Q: The target is a large polyvalent protein associated domain-containing protein from Alistipes, or possibly one domain of it: MMYSVSTELYEEVVTRLAEAIGGGSYFSGSLTFDREGIECRLTASVIVYRRRESYPEGDRDAIADLVPVWWEFHTTGPEGEMLNDFTFSEVRALF

The starting binder is an antibody Fv, with VH and VL domains: VH: EVQLVQSGAEVKKPGESLKISCKGSGYNFTNYFIGWVRQMPGKGLEWMGIIVFIILGTRYSPSFQGQVTISADKSITTAYLQWSSLKASDTAMYYCARAGTKTNLKYDHWGQGTLVTVSS VL: DIVMTQTPLSSPVTLGQPASISCRSSQSSEYIDGNNFFYWLQQRPGQPPRLLIYEASKRESGVPDRFSGSGAGTDFTLKISRVEAEDVGVYYCMQFYDQLFTFGGGTKVEIK

Co-folded model of the target and the binder:
């Protein structure tokens, strides 16, 4: 049984990962959440690169890239864990 | 002073198990990984895999996946490389090295090496 | 699989003369904003490897300034401006891409 990761799921991962990173330059940990009856868990160790960007409201250090040193993504349905097609490159592309 | 101290040389027979160690000291290990590197006699360097200490996550080179086990004991800042059944082709020098996430994944410190000899 | 090809395989050099080592990778390790996971290591006879260069061109602390790295994308060069006796050994390029490190095959530098 293969779970196909939607664009919306990638966007949720991006949001949660950005919140977990905050202002840091490194993240190592797990993020677990439910989406449409599927338990999703990202475990990753990532290096965070930032670039100063100018906005009308002022300058800030925005995330410019994430370099995954290590990652796993698990999806678990009502009958157990499922294979999925998650790639971290899709997460990186949305930053 | 940062140090990585590896366990001593081993002489083993085919089929025996083995676990070698790499103890780190003198640094805060939470931002570092330990990588293992093989060098067969007269040959170049081969990256075997890493362990990320804070989460105990492992990643192996495809060539070594299923061939060895990398593990760690965080309480003594020690990484391990382990075989369940040695082969003569496992004869090599094995190095550990640390890589820092805040230092661009550079392997800035290396252990002294552990020579493993597997022969009948 | 990523293949890293070093040339030459052996570089006999007269003491005090320059040496140049090339590495070509089948895959760029460059990330957005020019971050580069490309390295040069030195292994002297009987010793563990030692980091010389990271980010293609930055010298590690304690590495003499006669060592310099250059390159981008898939083509990289290590130069030794004046080879000294202590520079004898094997030099390896290495890169990080997609959770994996890969070594080049090595280049032996020796005094002729």
């Amino acid at each position: 049984m293969m779970y196909s990761v939607s664009t919306e799921l990638y966007e949720e991962v991006v949001t949660r990962l950005a919140e977990a990173i905050g202002g840091g330059s490194y993240f190592s940990g797990s993020l677990t959440f439910d989406r449409e009856g599927i338990e999703c868990r990202l475990t990753a160790s990532v290096i965070v690169y930032r670039r100063r960007e100018s906005y009308p409201e002022g300058d800030r250090d925005a995330i410019a890239d994430l370099v995954p040193v290590w990652w796993e993504f698990h999806t678990t349905g009502p009958e157990g864990e499922m294979l999925n097609d998650f790639t971290f490159s899709e997460v990186r592309a949305l930053f | 002073e940062v140090q990585l101290v590896q366990s001593g040389a081993e002489v083993k027979k085919p089929g025996e198990s083995l676990k070698i160690s790499c103890k780190g000291s003198g640094y805060n290990f939470t931002n570092y990984f330990i990588g293992w590197v093989r060098q067969m006699p007269g040959k170049g360097l081969e990256w075997m895999g890493i362990i990320v200490f804070i989460i105990l996550g492992t990643r192996y080179s495809p060539s070594f996946q299923g061939q060895v086990t990398i593990s760690a004991d965080k309480s003594i800042t020690t990484a391990y490389l382990q075989w369940s059944s040695l082969k003569a082709s496992d004869t090599a020098m094995y190095y550990c090295a640390r890589a820092g996430t805040k230092t661009n994944l550079k392997y800035d410190h290396w252990g002294q090496g552990t020579l493993v000899t597997v022969s009948s | 699989d990523i293949v890293m090809t070093q040339t030459p395989l052996s570089s006999p050099v007269t003491l005090g003369q320059p040496a140049s080592i090339s590495c070509r990778s089948s895959q760029s390790s460059e990330y957005i904003d020019g971050n580069n996971f490309f390295y040069w290591l030195q292994q002297r006879p009987g010793q563990p490897p030692r980091l010389l260069i990271y980010e293609a061109s930055k010298r590690e602390s304690g590495v003499p300034d006669r060592f310099s790295g250059s390159g981008a994308g898939t083509d990289f060069t290590l130069k030794i401006s004046r080879v000294e006796a202590e520079d004898v050994g094997v030099y390896y390029c290495m890169q990080f891409y997609d959770q994996l490190f890969t070594f080049g095959g090595g280049t032996k530098v020796e005094i002729k």

Where do they meet?

A: Mostly on the target's strands. Binder residues carry H: or L: for the heavy or light chain, target residues have no prefix, and numbering is sequential along each chain. CDR-H2 gathers around W70, while CDR-H3 lies against Y26, I47 and V69. CDR-L1 reaches D65, V67 and the helix residue R92, and CDR-L3 meets W71. All structures and effects on binding here are computed, not measured.

Q: With the starting design as the reference, what does G to F at position H:57 do?

A: It is predicted to diminish binding, so the glycine stays. H:G57, in CDR-H2, only grazes W70. The variant cannot be placed reliably, so its contacts are unknown. The loop may lack room for a ring, or need a backbone shape that glycine adopts easily.

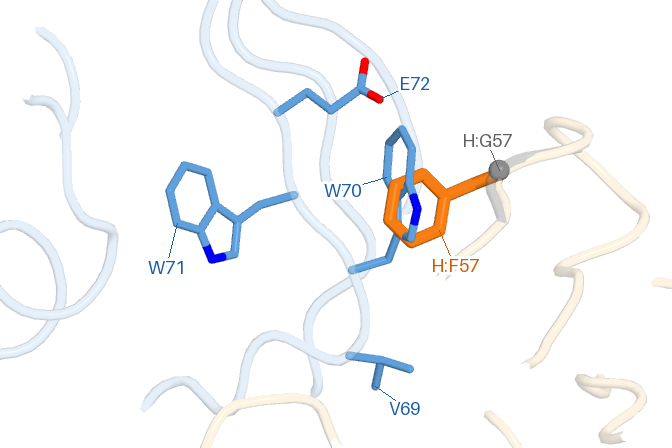
G to F at H:57, overlaid on the reference pose, with the old residue gray, the new one orange, and target residues V69, W70, W71 and E72 blue. Throughout, dashed lines are the polar contacts of just the one model drawn; the text counts only contacts that most of the models share.

Q: What about Q to I at position L:99?

A: The predicted effect is negative. In CDR-L3, L:Q99 rests against W71 and hydrogen bonds to its backbone. The variant's pose is uncertain, but an isoleucine side chain cannot form that bond, a likely reason for the loss.

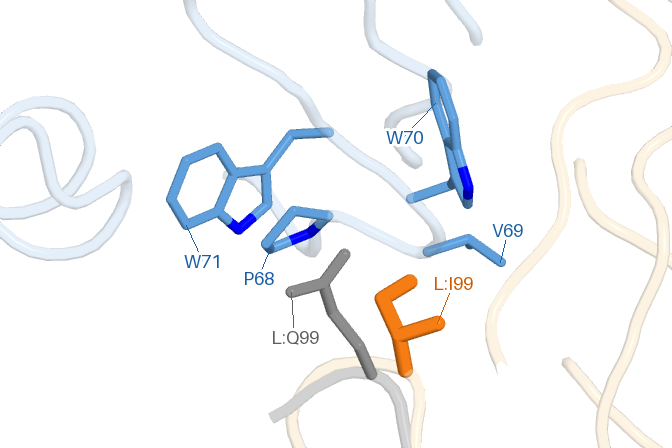
Q to I at L:99, overlaid on the reference pose beside P68, V69, W70 and W71.

Q: And G to I at position H:57?

A: This too is predicted to diminish binding, and no dependable pose emerges. Both an aromatic and a branched side chain fare worse than glycine, which suggests that this spot beside W70 has little tolerance for bulk.

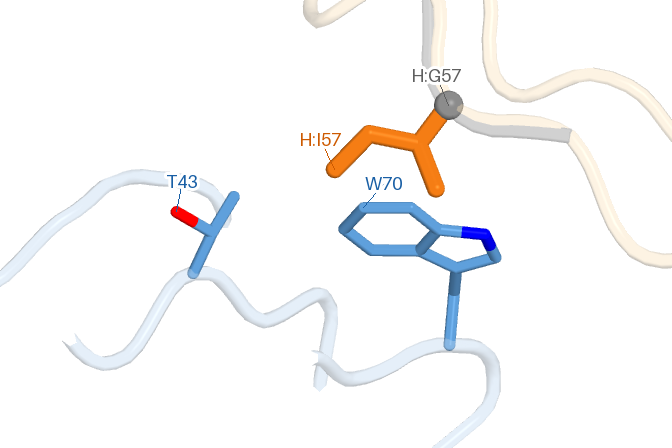
G to I at H:57, overlaid on the reference pose near T43 and W70.

Q: How does Q to K at position L:99 fare?

A: The predicted effect is strongly negative, and the reference is unchanged. There is no trustworthy structure to inspect. Lysine can donate hydrogen bonds, but its longer, charged side chain may be a poor replacement for a neutral amide at the W71 backbone.

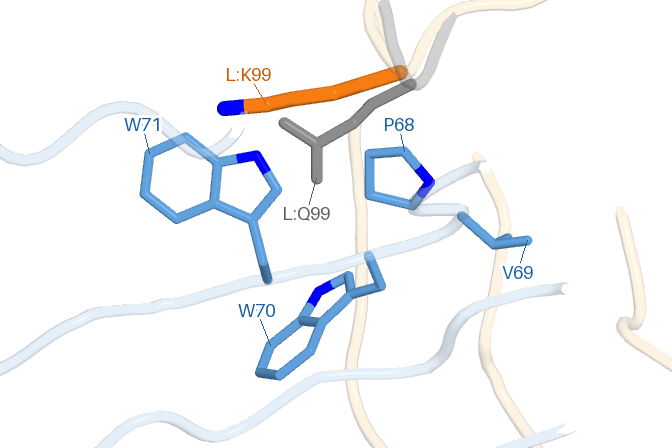
Q to K at L:99, overlaid on the reference pose with P68 through W71.

Q: What follows from N to I at position L:35?

A: It is predicted to boost binding, and this variant becomes the reference. The asparagine in CDR-L1 hardly reaches Y49, whereas isoleucine packs against it. A nonpolar side chain plausibly suits the tyrosine ring better than an amide does. L:E30 also gains a salt bridge with R92, so part of the benefit may be indirect.

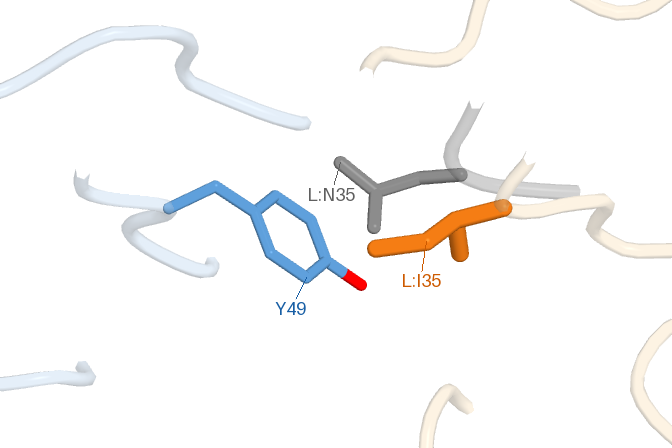
N to I at L:35, next to target Y49.

Q: What does Q to L at position L:99 do?

A: It is predicted to diminish binding sharply. In this reference, the glutamine contacts W70 and W71 and keeps its hydrogen bond to the W71 backbone. The variant has no reliable placement, but leucine is similar in size, which points to the missing polar group more than to bulk.

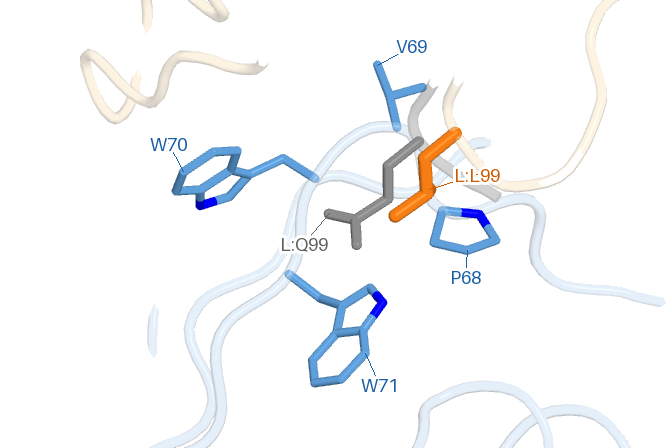
Q to L at L:99, with target P68, V69, W70 and W71.

Q: And I to L at position L:32?

A: The predicted effect is negative. Isoleucine in CDR-L1 lies against Y49 and D65, while leucine keeps D65 and loses Y49. The salt bridge from L:E30 to R92 also goes, although L:Y31 gains contact with V67 and R92. Since these side chains are isomers, the location of the branch seems to matter.

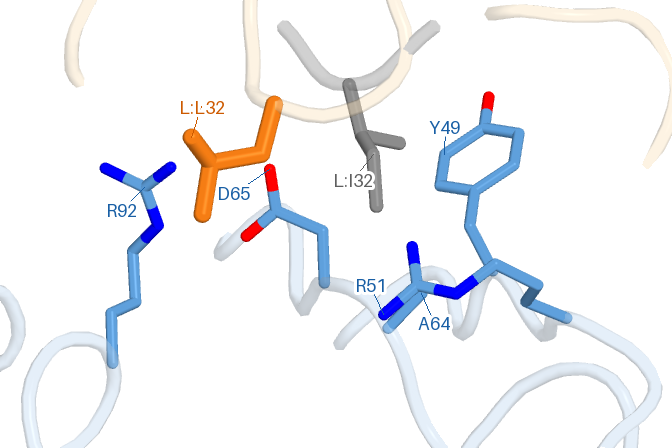
I to L at L:32, among target Y49, R51, D65 and R92.

Q: What happens with F to T at position L:96?

A: Predicted binding is greatly diminished. The phenylalanine in CDR-L3 sits against V67, and the threonine variant cannot be positioned with confidence. A small polar residue probably gives up that hydrophobic cover, and may support neighboring loops less well.

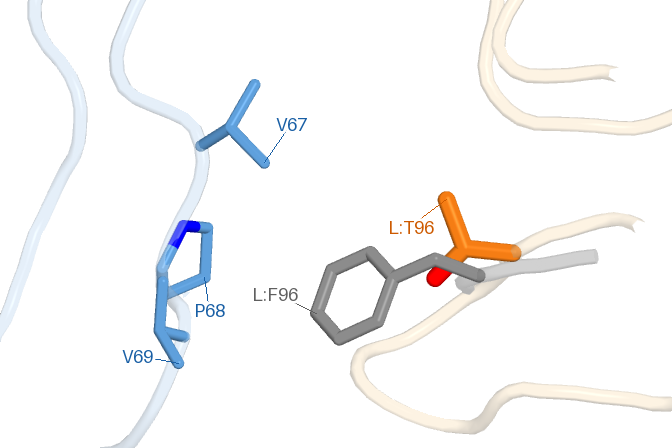
F to T at L:96, near target V67, P68 and V69.

Q: How about R to I at position H:59?

A: This has a large negative predicted effect. The arginine in CDR-H2 lies along W70 and hydrogen bonds to the W71 backbone. The variant's contacts are unresolved, but isoleucine is shorter and lacks a polar tip, so it is unlikely to do both jobs.

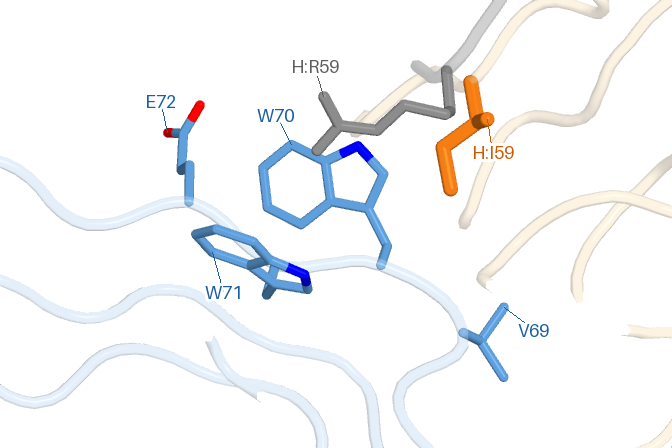
R to I at H:59, with target V69, W70, W71 and E72.

Q: What comes of T to L at position H:101?

A: The predicted effect is positive, and the substitution joins L:I35 in the reference. Going into this step, the threonine in CDR-H3 contacts Y26. Leucine keeps that contact and extends to I47 and V69, while H:K102 also settles against Y26. The larger nonpolar side chain appears to fill this hydrophobic patch more fully.

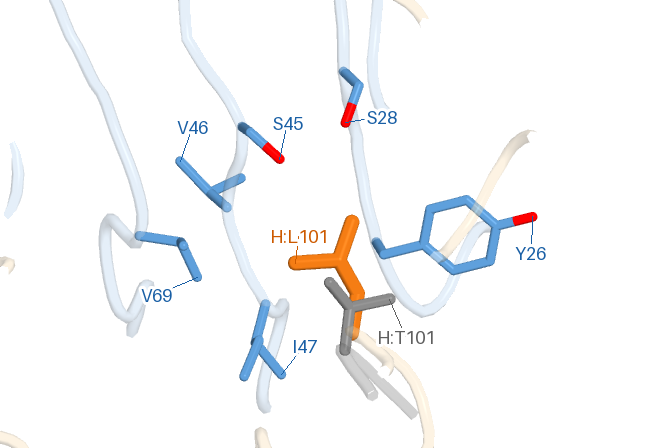
T to L at H:101, with target Y26, S45, I47 and V69.

Q: And I to S at position H:54?

A: Predicted binding is about the same, so the reference keeps isoleucine. In CDR-H2, packing against S28 gives way to a hydrogen bond with it. Elsewhere, L:Y31 picks up V67 and R92, and L:I32 picks up R51, but H:I55 leaves S28 and L:E30 loses its salt bridge. These changes may cancel out.

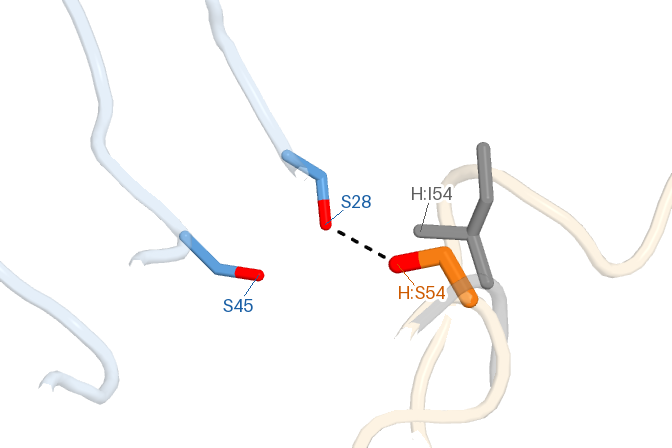
I to S at H:54, beside target S28 and S45.

Q: What does Q to I at position L:99 do in the current reference?

A: It is predicted to diminish binding greatly. Here the isoleucine can be placed, and it leans on P68 and V69, with the hydrogen bond to the W71 backbone gone. The new nonpolar contact apparently cannot make up for that bond.

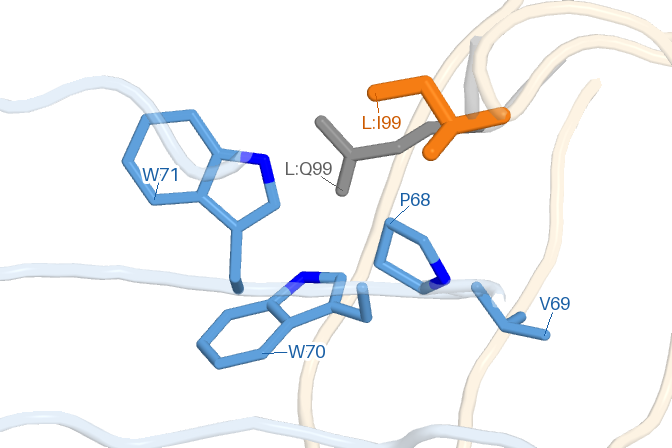
Q to I at L:99, alongside target P68, V69, W70 and W71.

Q: What about F to L at position H:33?

A: This is predicted to boost binding and is carried into the reference. Phenylalanine in CDR-H1 packs against V69, while leucine only brushes it, so the local contacts do not explain the gain. H:L101 does newly reach S45, and removing the ring may let CDR-H3 settle more closely.

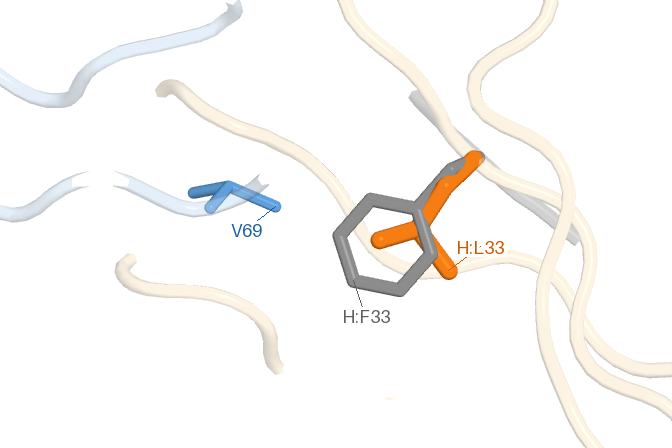
F to L at H:33, beside target V69.

Q: How does N to V at position H:31 fare?

A: The predicted effect is neutral, and asparagine stays. Either residue rests on Y26 from CDR-H1, suggesting that this contact does not need the amide. H:I55 loses contact with G29, H:L101 with S45 and L:F37 with Y49, without evident cost.

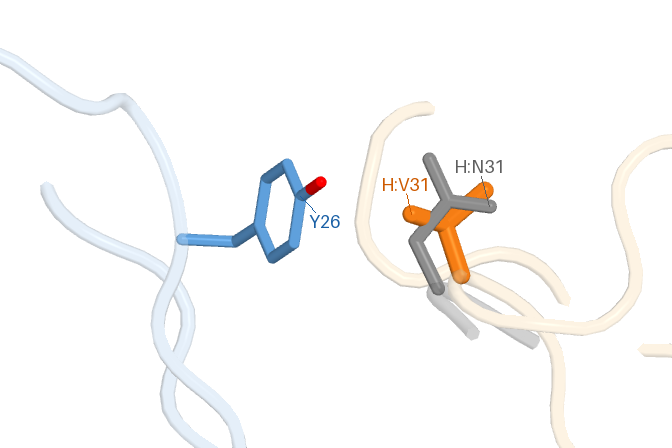
N to V at H:31, next to target Y26.

Q: And F to R at position L:37?

A: That step has a strongly negative predicted effect. The phenylalanine in CDR-L1 covers I47 and Y49, and the arginine variant yields no credible pose. Placing a charge against this largely nonpolar surface is probably costly, as is losing the ring.

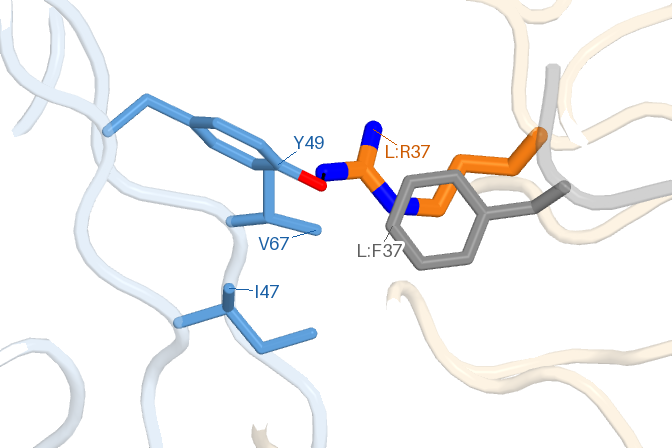
F to R at L:37, with target I47, Y49 and V67.

Q: What does Q to K at position L:99 do in this reference?

A: It is again predicted to diminish binding. Lysine merely skims P68, V69 and W71 and does not reproduce the hydrogen bond to the backbone. H:V52 gains contact with S45, apparently too little to compensate. A donor seems useful here only if its geometry fits.

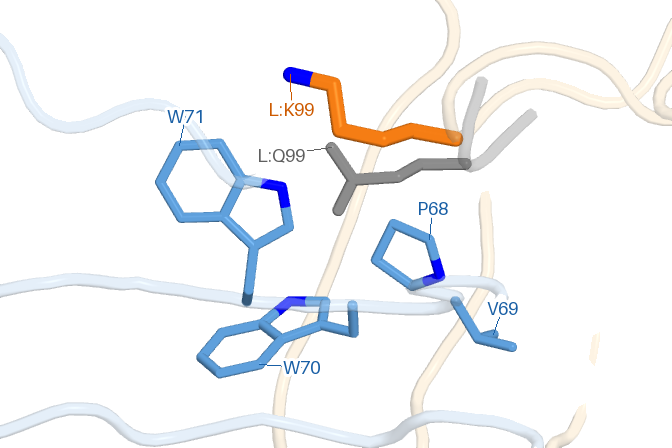
Q to K at L:99, near target P68, V69, W70 and W71.

Q: And L to V at position H:33?

A: Predicted binding is essentially unchanged, so leucine remains. Both side chains make only glancing contact with V69. H:V52 gains S45, while H:L101 loses it and H:I55 loses G29. Valine thus matches leucine without the contact between H:L101 and S45, so being smaller than phenylalanine is the likelier shared advantage.

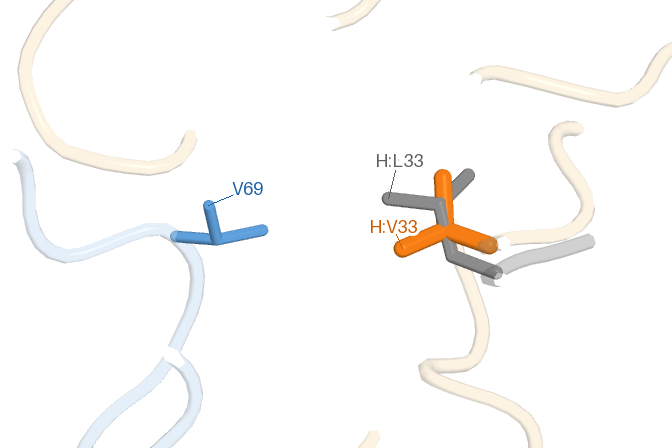
L to V at H:33, beside target V69.

Q: Which design ranks highest overall?

A: The one combining N to I at L:35, T to L at H:101 and F to L at H:33. Its predicted binding is far better than that of the start, and its interface is modelled with confidence. Its sequence is: VH: EVQLVQSGAEVKKPGESLKISCKGSGYNFTNYLIGWVRQMPGKGLEWMGIIVFIILGTRYSPSFQGQVTISADKSITTAYLQWSSLKASDTAMYYCARAGLKTNLKYDHWGQGTLVTVSS VL: DIVMTQTPLSSPVTLGQPASISCRSSQSSEYIDGINFFYWLQQRPGQPPRLLIYEASKRESGVPDRFSGSGAGTDFTLKISRVEAEDVGVYYCMQFYDQLFTFGGGTKVEIK

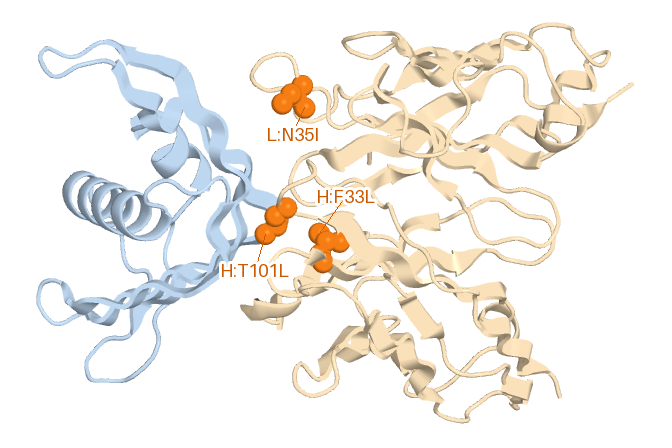
The whole complex, with the target pale blue, the binder pale orange, and side chains that differ from the start as orange spheres.

Q: What does this target want from a binder?

A: The predictions favor polar side chains that reach the W71 backbone, surrounded by well-fitted nonpolar packing. Glutamine at L:99 and arginine at H:59 supply those hydrogen bonds, and in the top design H:R59 also forms a salt bridge with E72. H:V52 and H:I55 lie against W70, and H:T58 makes a backbone hydrogen bond to it, though no substitution tests these positions.

For the surface formed by Y26, I47, Y49, V67 and V69, the predictions favor leucine at H:101, isoleucine at L:32 and L:35, and phenylalanine at L:37 and L:96. They prefer leucine or valine to phenylalanine at H:33, while H:31 and H:54 tolerate the alternatives tried. They disfavor bulk at H:57, arginine at L:37, a small polar residue at L:96, and trading the hydrogen bonds to W71 for hydrophobic side chains or, at L:99, for lysine.